The target was the small ribosomal subunit protein uS19c from Viridiplantae.

Target sequence: MARSLKKNPFVGNHLLKKINKLNTKGEKEIIVTWSRASTIIPTMIGHTIAVHNGKDHLPVYITDRMVGHKLGEFAPTRNFRGHVKNDNRSRR

Starting nanobody (VHH) binder, numbered sequentially rather than by an antibody scheme: EVQLVESGGGLVQAGGSLRLSCAASGFTFSDSIMGWYRQAPGKQRVVVASIFPGDVAFYSNSVKGRFTISRDNAKNTVYLQMNSLKPEDTAVYYCAKSTGPYVFFSGDEDAYWGQGTQVTVSS

Predicted complex (target, then binder):
Amino acid sequence: MARSLKKNPFVGNHLLKKINKLNTKGEKEIIVTWSRASTIIPTMIGHTIAVHNGKDHLPVYITDRMVGHKLGEFAPTRNFRGHVKNDNRSRR
Amino acid sequence: EVQLVESGGGLVQAGGSLRLSCAASGFTFSDSIMGWYRQAPGKQRVVVASIFPGDVAFYSNSVKGRFTISRDNAKNTVYLQMNSLKPEDTAVYYCAKSTGPYVFFSGDEDAYWGQGTQVTVSS
Repeated sequence: MARSLKKNPFVGNHLLKKINKLNTKGEKEIIVTWSRASTIIPTMIGHTIAVHNGKDHLPVYITDRMVGHKLGEFAPTRNFRGHVKNDNRSRR
Repeated sequence: EVQLVESGGGLVQAGGSLRLSCAASGFTFSDSIMGWYRQAPGKQRVVVASIFPGDVAFYSNSVKGRFTISRDNAKNTVYLQMNSLKPEDTAVYYCAKSTGPYVFFSGDEDAYWGQGTQVTVSS
């Protein structure tokens, strides 16, 4: 059951507090988090969030198009092996 | 049309300092994510530092406290001030412009790259 949450997204409390503090102060600094499961919300737009990927915190600059996605989607693990497109077909 | 030209590399003794410069053209510089990467012989190219809109800086753990990234939007130039250099900092240093709002990890080729500038730190 949802409580007072309006959109029912998960955002780590530590991360949310840091974002709100920086927005209130008008300051810009990198925000470090381990919360890969946090959903990107509009108040994060324009912030740079360094997301833990198992070894390092790698920065993600938050844009409007990212809202609704999880932070971890933009900080793949160090053993990530991207999908390789290989299309040898030619048409005549 | 995107051009990135690095300069400022060279040979320096351990404990010394260097300042790298990257002159950029062909894009809206102040809105871009710029970075310095390095590639040691036989290793992957890895991020050293990145600078984001609003001049927010990110550093890899190996260089925190020793290196400073900055930029001058009037000159379309990004800088890397390298202090307290160690032999393990020896590498080719590349300036990079991200192709989107996303910073890539090591081995990512989705960026515009300069030609690189050699930094050699002798013991």

All structures and outcomes were computed, not measured, with each effect inferred by comparing predicted complexes.

Round 1 tested Pro53→Leu in CDR2 of the starting binder, which served as the first reference. The proline had rested against target Tyr61. For the binder carrying this mutation, predicted association was disfavored relative to the reference, and proline was kept. The variant could not be placed on the target with confidence, suggesting that the compact, rigid ring helped shape the loop against the tyrosine.

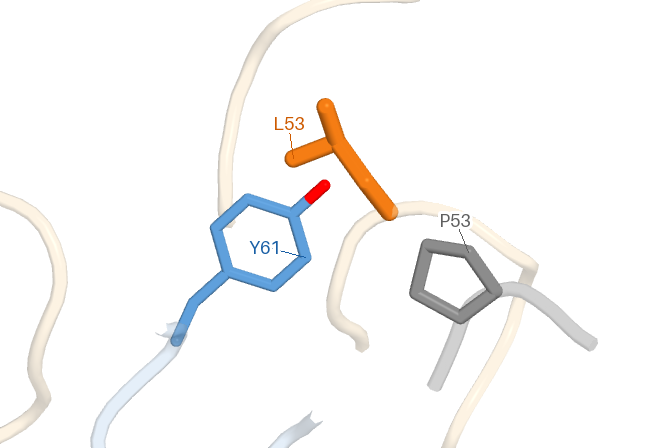
Binder Pro53→Leu beside target Tyr61, with the old side chain in gray, the new one in orange and the target residue in blue. In every panel, a dashed line is a polar contact in that particular model; the discussion ignores those that don't recur across predictions.

Round 2 introduced Phe58→Trp/Tyr102→Arg. Binder Phe58, in CDR2, had touched target Ile30 and Pro59, while binder Tyr102, in CDR3, had touched target Val60 and Phe74. The complex was predicted to be tighter, and this variant became the reference. The tryptophan kept both contacts and added a hydrogen bond to the backbone of target His57, whereas the arginine retained only the Val60 contact. The indole NH, a donor that phenylalanine lacks, offered a plausible explanation, but the two mutations were not separated.

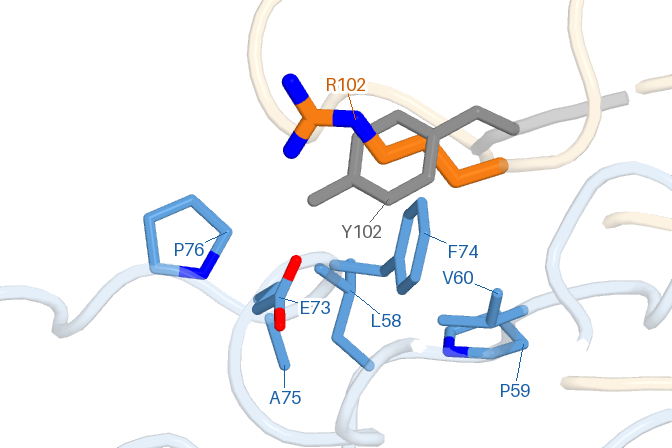
Binder Tyr102→Arg with target Leu58, Pro59, Val60, Glu73, Phe74, Ala75 and Pro76.

Round 3 made Phe52→Gln in CDR2, replacing a ring that had lain against target Thr48, Pro59 and Tyr61. Predicted binding was sharply down, and the reference stood. No reliable bound arrangement emerged. A flexible polar amide was probably a poor substitute for a broad nonpolar face on this patch.

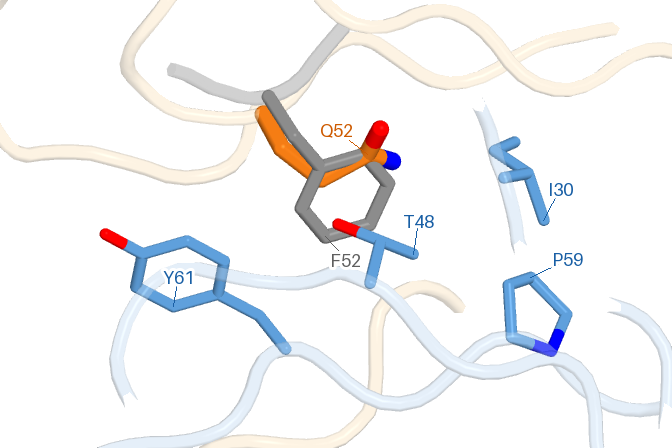
Binder Phe52→Gln with target Ile30, Thr48, Pro59 and Tyr61.

Round 4 examined Trp58→His in CDR2, where the indole had contacted target Ile30 and Pro59 and hydrogen-bonded to the target His57 backbone. For modelled binding, the mutation was inconsequential, and it was not adopted. The binder shifted, and histidine preserved both packing contacts without the hydrogen bond. Aromatic packing therefore seemed sufficient here, weakening the case that the bond explained round 2.

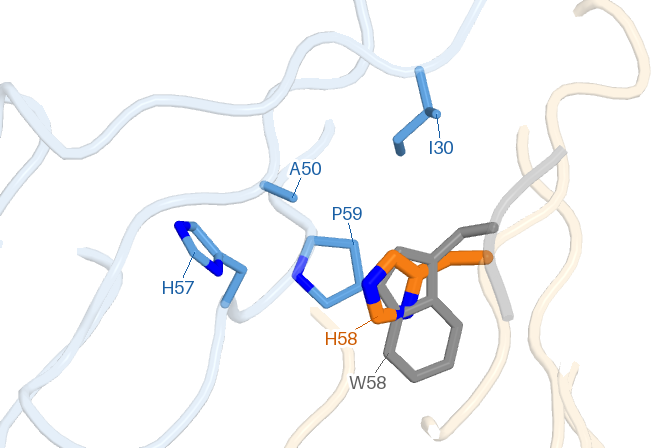
Binder Trp58→His with target Ile30, Ala50, His57 and Pro59.

Round 5 tested Phe52→Leu, again replacing the CDR2 ring that covered target Thr48, Pro59 and Tyr61. This amounted to a large downgrade in predicted binding, and phenylalanine stayed. The variant had no dependable placement on the target. Together with the glutamine result, this implied that hydrophobicity alone was insufficient and that the size or flatness of the ring mattered.

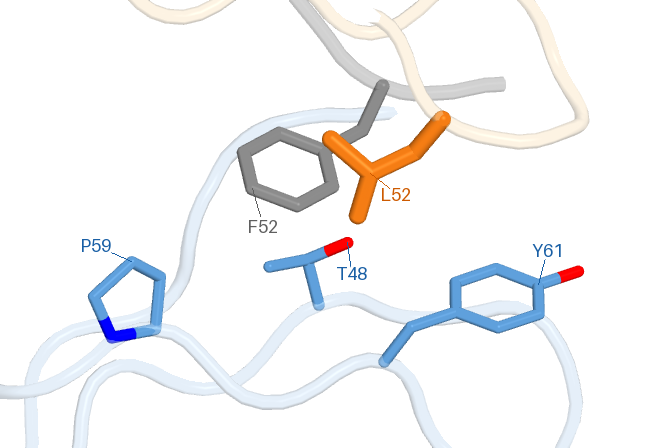
Binder Phe52→Leu with target Thr48, Pro59 and Tyr61.

Round 6 placed Pro53→Lys at the CDR2 contact with target Tyr61. Computed association was strongly disfavored relative to the reference, which was retained. Lysine still reached the tyrosine, but the binder moved and its Val56 lost contact with target Glu29. The long, flexible residue apparently preserved the local contact without preserving the fit of the surrounding loop.

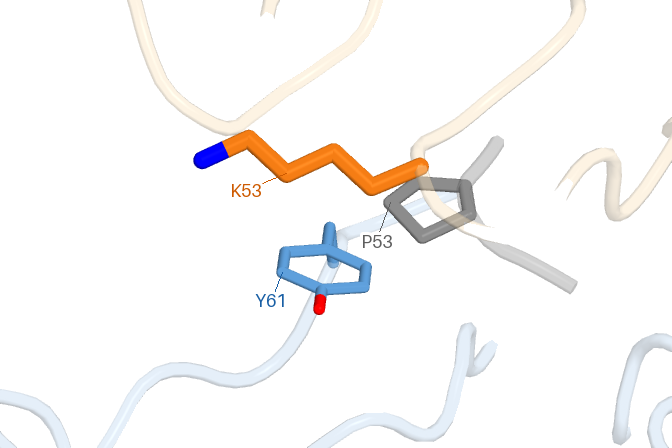
Binder Pro53→Lys beside target Tyr61.

Round 7 introduced Gly54→Val at a CDR2 position that had made no consistent contact with the target. The complex was expected to be far looser, so glycine was kept. No trustworthy docked structure was obtained. Glycine permits backbone angles and close approaches that a β-branched residue does not, and either property may have been needed here.

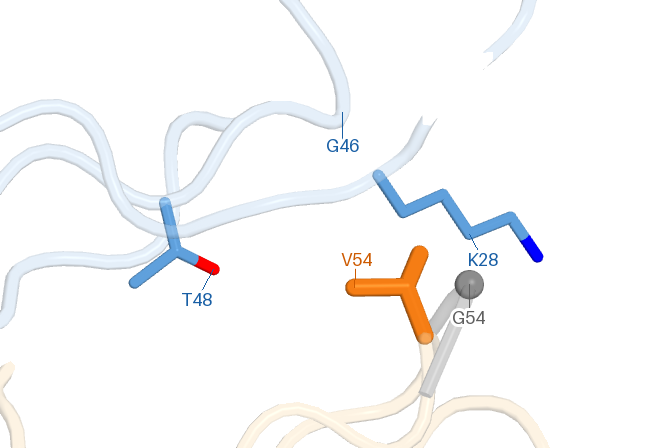
Binder Gly54→Val with target Lys28, Gly46 and Thr48.

Round 8 tried Pro53→Glu, putting an acidic side chain where the CDR2 proline had met target Tyr61. Modelled binding fell steeply, and the reference was unchanged. Glutamate both contacted the tyrosine and hydrogen-bonded to it, with the binder repositioned. Because nonpolar, basic and acidic replacements had all lost ground, the likeliest common cause was removal of the proline's compact shape and backbone constraint.

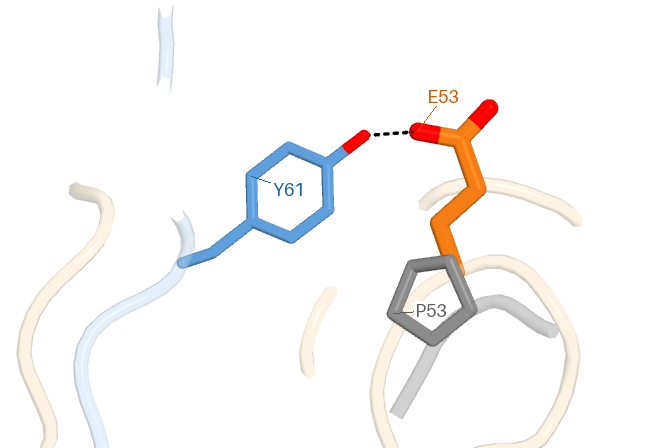
Binder Pro53→Glu beside target Tyr61.

Round 9 combined Pro53→Leu/Pro101→Gly. Binder Pro53 had touched target Tyr61, and binder Pro101, in CDR3, had shared a backbone hydrogen bond with that tyrosine while contacting target Met66. The pair was very harmful to predicted binding and was dropped. The binding geometry became uncertain. The penalty exceeded that of Pro53→Leu alone, hinting that glycine loosened CDR3, although the single mutation had been tested on a different reference.

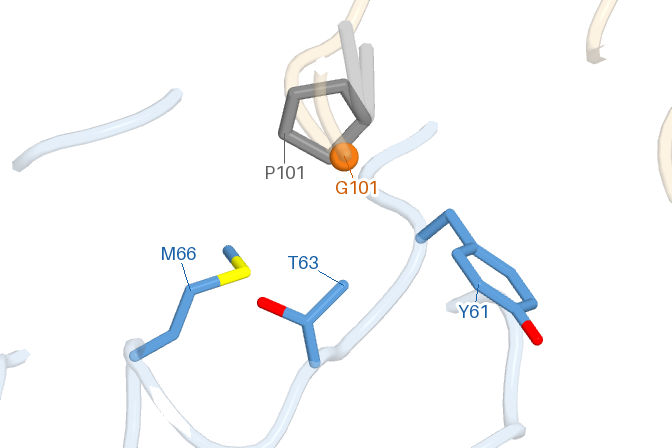
Binder Pro101→Gly with target Tyr61, Thr63 and Met66.

Round 10 tested Val56→Trp/Pro101→Val. Binder Val56, in CDR2, had sat against the target strand residues Lys28, Glu29 and Ile30, and binder Pro101 had engaged target Tyr61 and Met66. The computed result was a major downgrade to binding, and neither mutation was kept. No convincing complex was predicted. Tryptophan may have crowded the strand, or valine may have altered the CDR3 backbone, but their effects could not be distinguished.

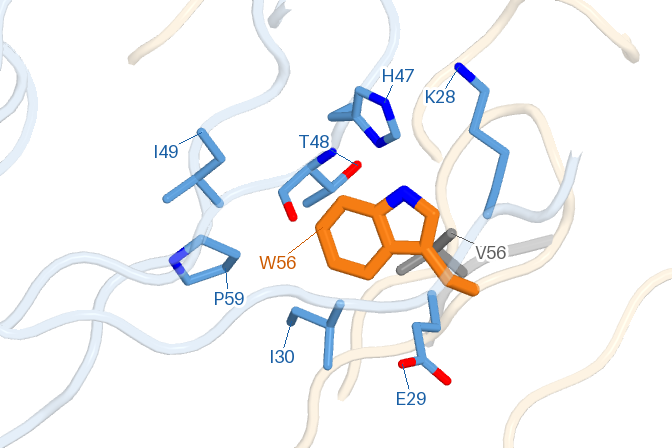
Binder Val56→Trp, superimposed on the reference pose, with target Lys28, Glu29, Ile30, His47, Thr48, Ile49 and Pro59.

Round 11 made Phe105→Glu in CDR3, where the ring had leaned on target Leu58. For this binder, predicted association was favored, and it became the reference. Glutamate formed a salt bridge with target Lys55 in place of the nonpolar contact, and the binder settled into a shifted position in which its Pro101 also packed against target Tyr61. The charge pair and the added packing probably outweighed the loss of the ring.

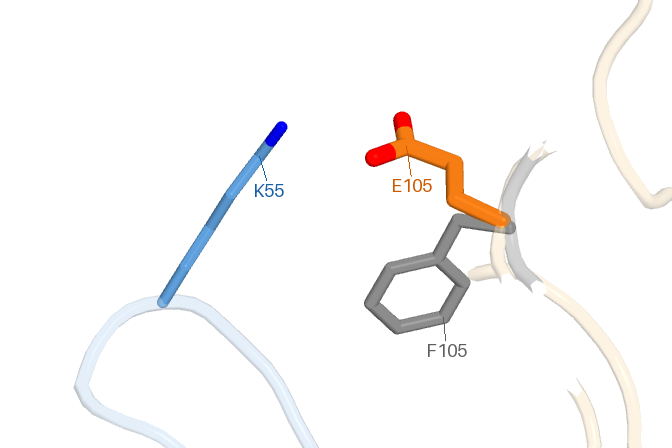
Binder Phe105→Glu beside target Lys55, with the Phe105 binder superimposed on the variant's pose.

Round 12 examined Val103→Leu in CDR3. The valine had held target Pro59 through both packing and a hydrogen bond between the backbones. The modelled complex was looser than with the reference, so valine remained. Leucine made no persistent contact, binder Pro101 lost its packing against target Tyr61, and binder Arg102 lost a contact it had by then acquired with target Phe74. A β-branched residue, which favors an extended backbone, may have kept this segment aligned with the target strand.

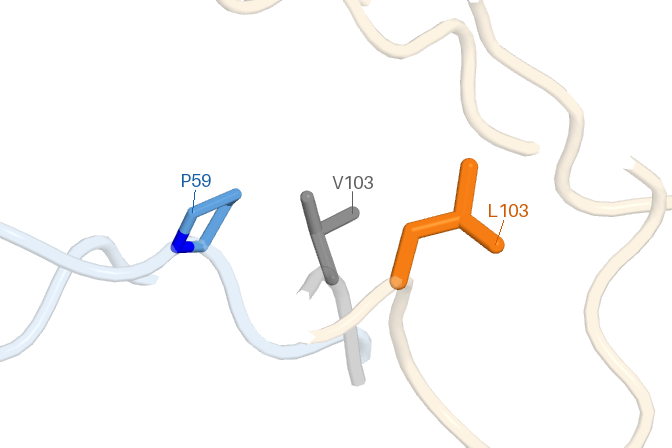
Binder Val103→Leu beside target Pro59.

Round 13 paired Trp58→Tyr/Thr99→Ile. Binder Trp58 had contacted target Ile30, Leu58 and Pro59 and bonded to the target His57 backbone, while binder Thr99, in CDR3, had no regular target partner. Predicted binding was far down, and both mutations were discarded. Tyrosine kept the tryptophan's interactions except that with Leu58, and isoleucine gained none. The binder shifted, and its Pro101 no longer packed against target Tyr61. Since histidine had been tolerated at position 58, an indirect effect of Ile99 on the loop was plausible but unproven.

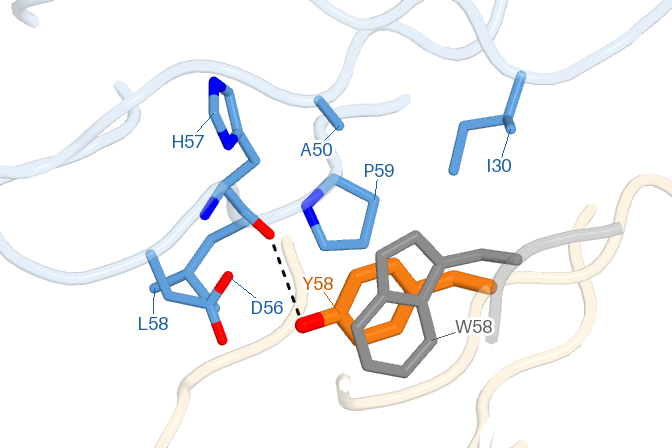
Binder Trp58→Tyr with target Ile30, Ala50, Asp56, His57, Leu58 and Pro59.

Round 14 reversed a charge in CDR1 with Asp31→Arg, at a residue that had no lasting contact with the target. The mutation made little difference to computed binding and was not carried forward. Although the binder moved, arginine likewise found no stable partner, consistent with a position outside the interface.

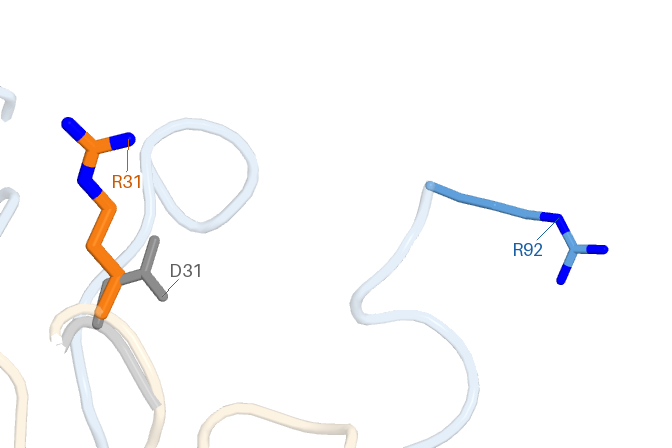
Binder Asp31→Arg with target Arg92.

Round 15 tested Phe104→Glu in CDR3, where the ring had not steadily engaged the target. This was a neutral mutation for predicted binding, and the reference stood. Glutamate formed no consistent contact either, suggesting that the interface did not depend on an aromatic residue here.

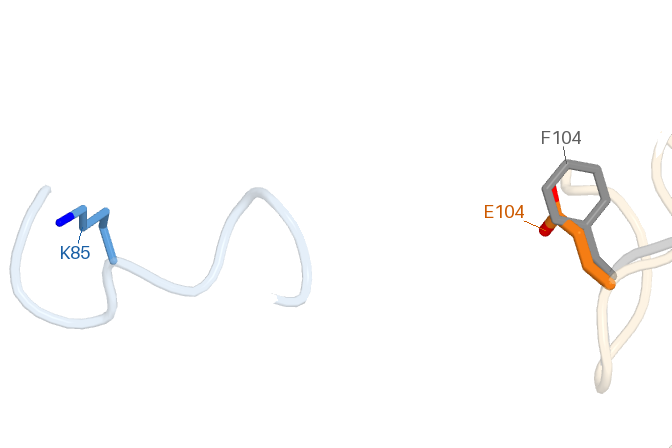
Binder Phe104→Glu with target Lys85.

Round 16 tried Phe104→Lys, replacing the same unengaged CDR3 ring with a positive charge. Modelled association was favored, and the variant became the reference. Lysine also lacked a regular target partner, so its contacts did not explain the gain. Removal of the ring alone seemed an insufficient reason, given the neutral result with glutamate.

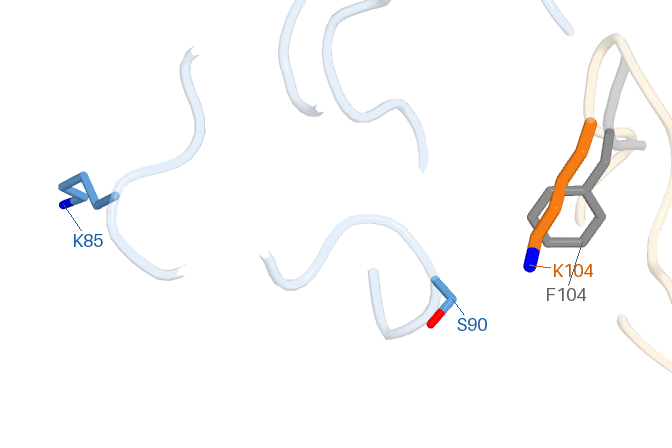
Binder Phe104→Lys with target Lys85 and Ser90.

Round 17 introduced Arg102→Tyr/Val103→Ile in CDR3. In the reference, the arginine lay along target Val60, Phe74 and Pro76 and hydrogen-bonded to the Phe74 backbone, while the valine paired with target Pro59. The complex was predicted to be looser, and the pair was not kept. Isoleucine reproduced the valine's packing and backbone bond. Tyrosine still touched Val60 and Phe74 but lost Pro76 and the hydrogen bond. This pointed to the value of arginine's reach and donor groups, although a cost from the larger isoleucine was not excluded.

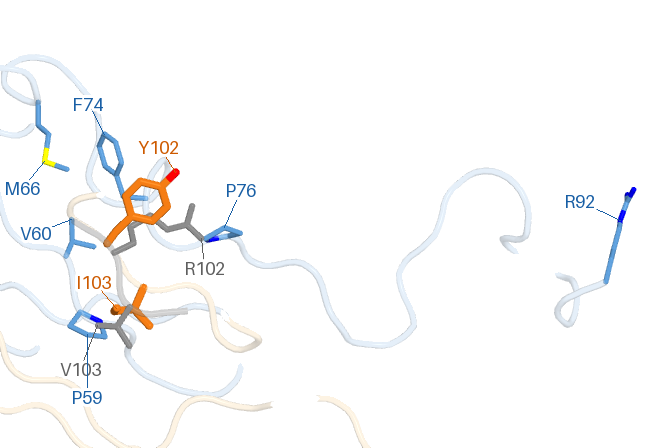
Binder Arg102→Tyr/Val103→Ile with target Pro59, Val60, Met66, Phe74, Pro76 and Arg92.

Round 18 combined Ile33→Val/Trp58→Val. Binder Ile33, in CDR1, had touched target Tyr61, and binder Trp58 had spanned target Ile30, Leu58, Pro59 and the His57 backbone. Computed binding dropped greatly, leaving the reference in place. Val33 had no sustained contact, and Val58 reached only target Pro59. The binder shifted, its Arg102 lost packing against target Phe74, and its Val103 lost both interactions with target Pro59. Shrinking both side chains appeared to unsettle CDR3 as well.

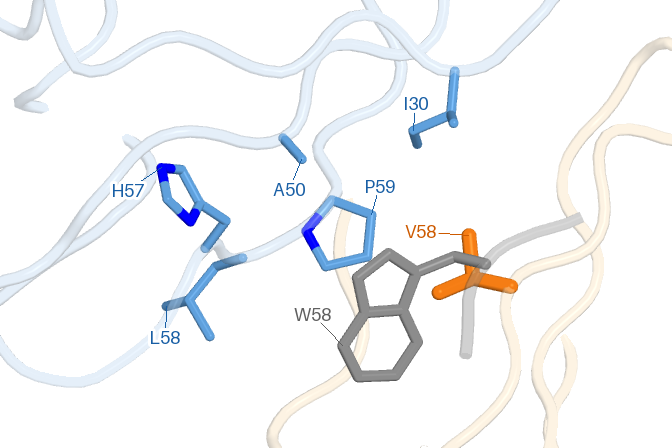
Binder Trp58→Val with target Ile30, Ala50, His57, Leu58 and Pro59.

Round 19 tested Ile33→Val alone, shortening the CDR1 side chain that had met target Tyr61. The mutation was harmful to predicted binding, and isoleucine was retained. Valine only grazed the tyrosine, and a new contact between binder Pro101 and target Val60 did not compensate. Isoleucine's extra carbon probably supplied the necessary reach. The penalty was smaller than in round 18, implying that Trp58→Val had added to that loss.

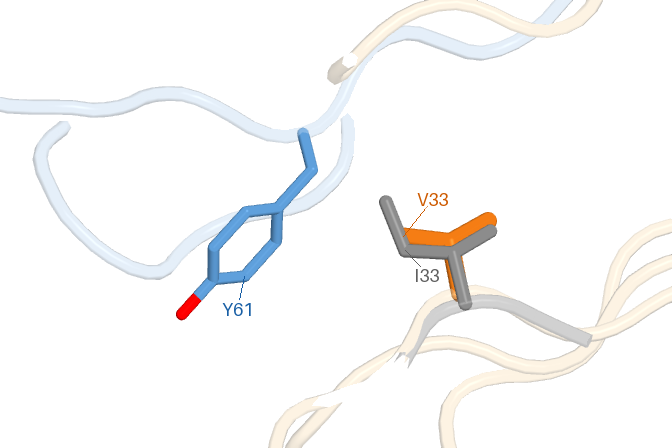
Binder Ile33→Val beside target Tyr61.

The best design overall was the round 16 variant, which carried Phe58→Trp/Tyr102→Arg/Phe104→Lys/Phe105→Glu. Its predicted binding ranked far above that of the starting binder, and its interface was modelled with confidence.

Final binder sequence: EVQLVESGGGLVQAGGSLRLSCAASGFTFSDSIMGWYRQAPGKQRVVVASIFPGDVAWYSNSVKGRFTISRDNAKNTVYLQMNSLKPEDTAVYYCAKSTGPRVKESGDEDAYWGQGTQVTVSS

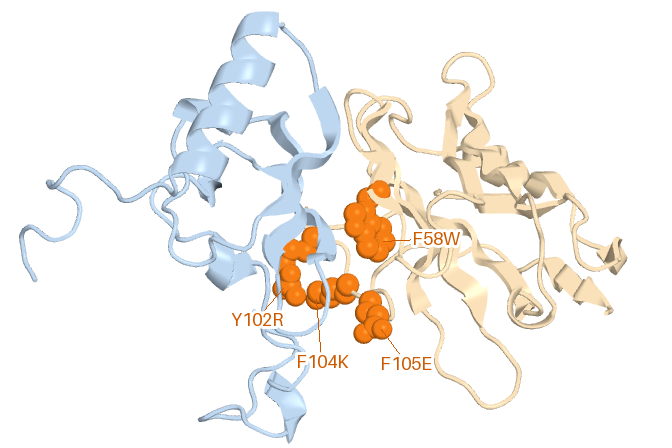
The whole final complex, with the target in pale blue, the binder in pale orange and the side chains that differ from the start as orange spheres.

The predictions favored a binder that covered the target strand from His57 to Tyr61 with closely fitted, largely nonpolar side chains. Around target Tyr61, they preferred the reach of binder Ile33, the aromatic face of Phe52 and the rigid ring of Pro53, followed by glycine at position 54. Binder Val56 supplied a compact contact with target Lys28 to Ile30. Binder position 58 was best served by an aromatic ring over target Ile30 and Pro59, with tryptophan retained and histidine comparable when tested.

In CDR3, the favored arrangement had binder Pro101 and Val103 hydrogen-bonded, backbone to backbone, with target Tyr61 and Pro59. It also included a long hydrogen-bond donor, binder Arg102, reaching target Phe74 and Pro76, and an acidic residue at binder position 105, although the salt bridge to target Lys55 seen in round 11 was not among the final design's steady contacts. Lysine was preferred at binder position 104 for no evident structural reason, and position 31 accepted either charge. The predictions argued against replacing binder Pro53, removing the ring at 52, putting valine at 54, shortening Ile33 or placing leucine at 103. On the less direct evidence of paired mutations, they also disfavored a bulky residue at 56, a small one at 58, the Trp58→Tyr/Thr99→Ile combination and loss of Pro101.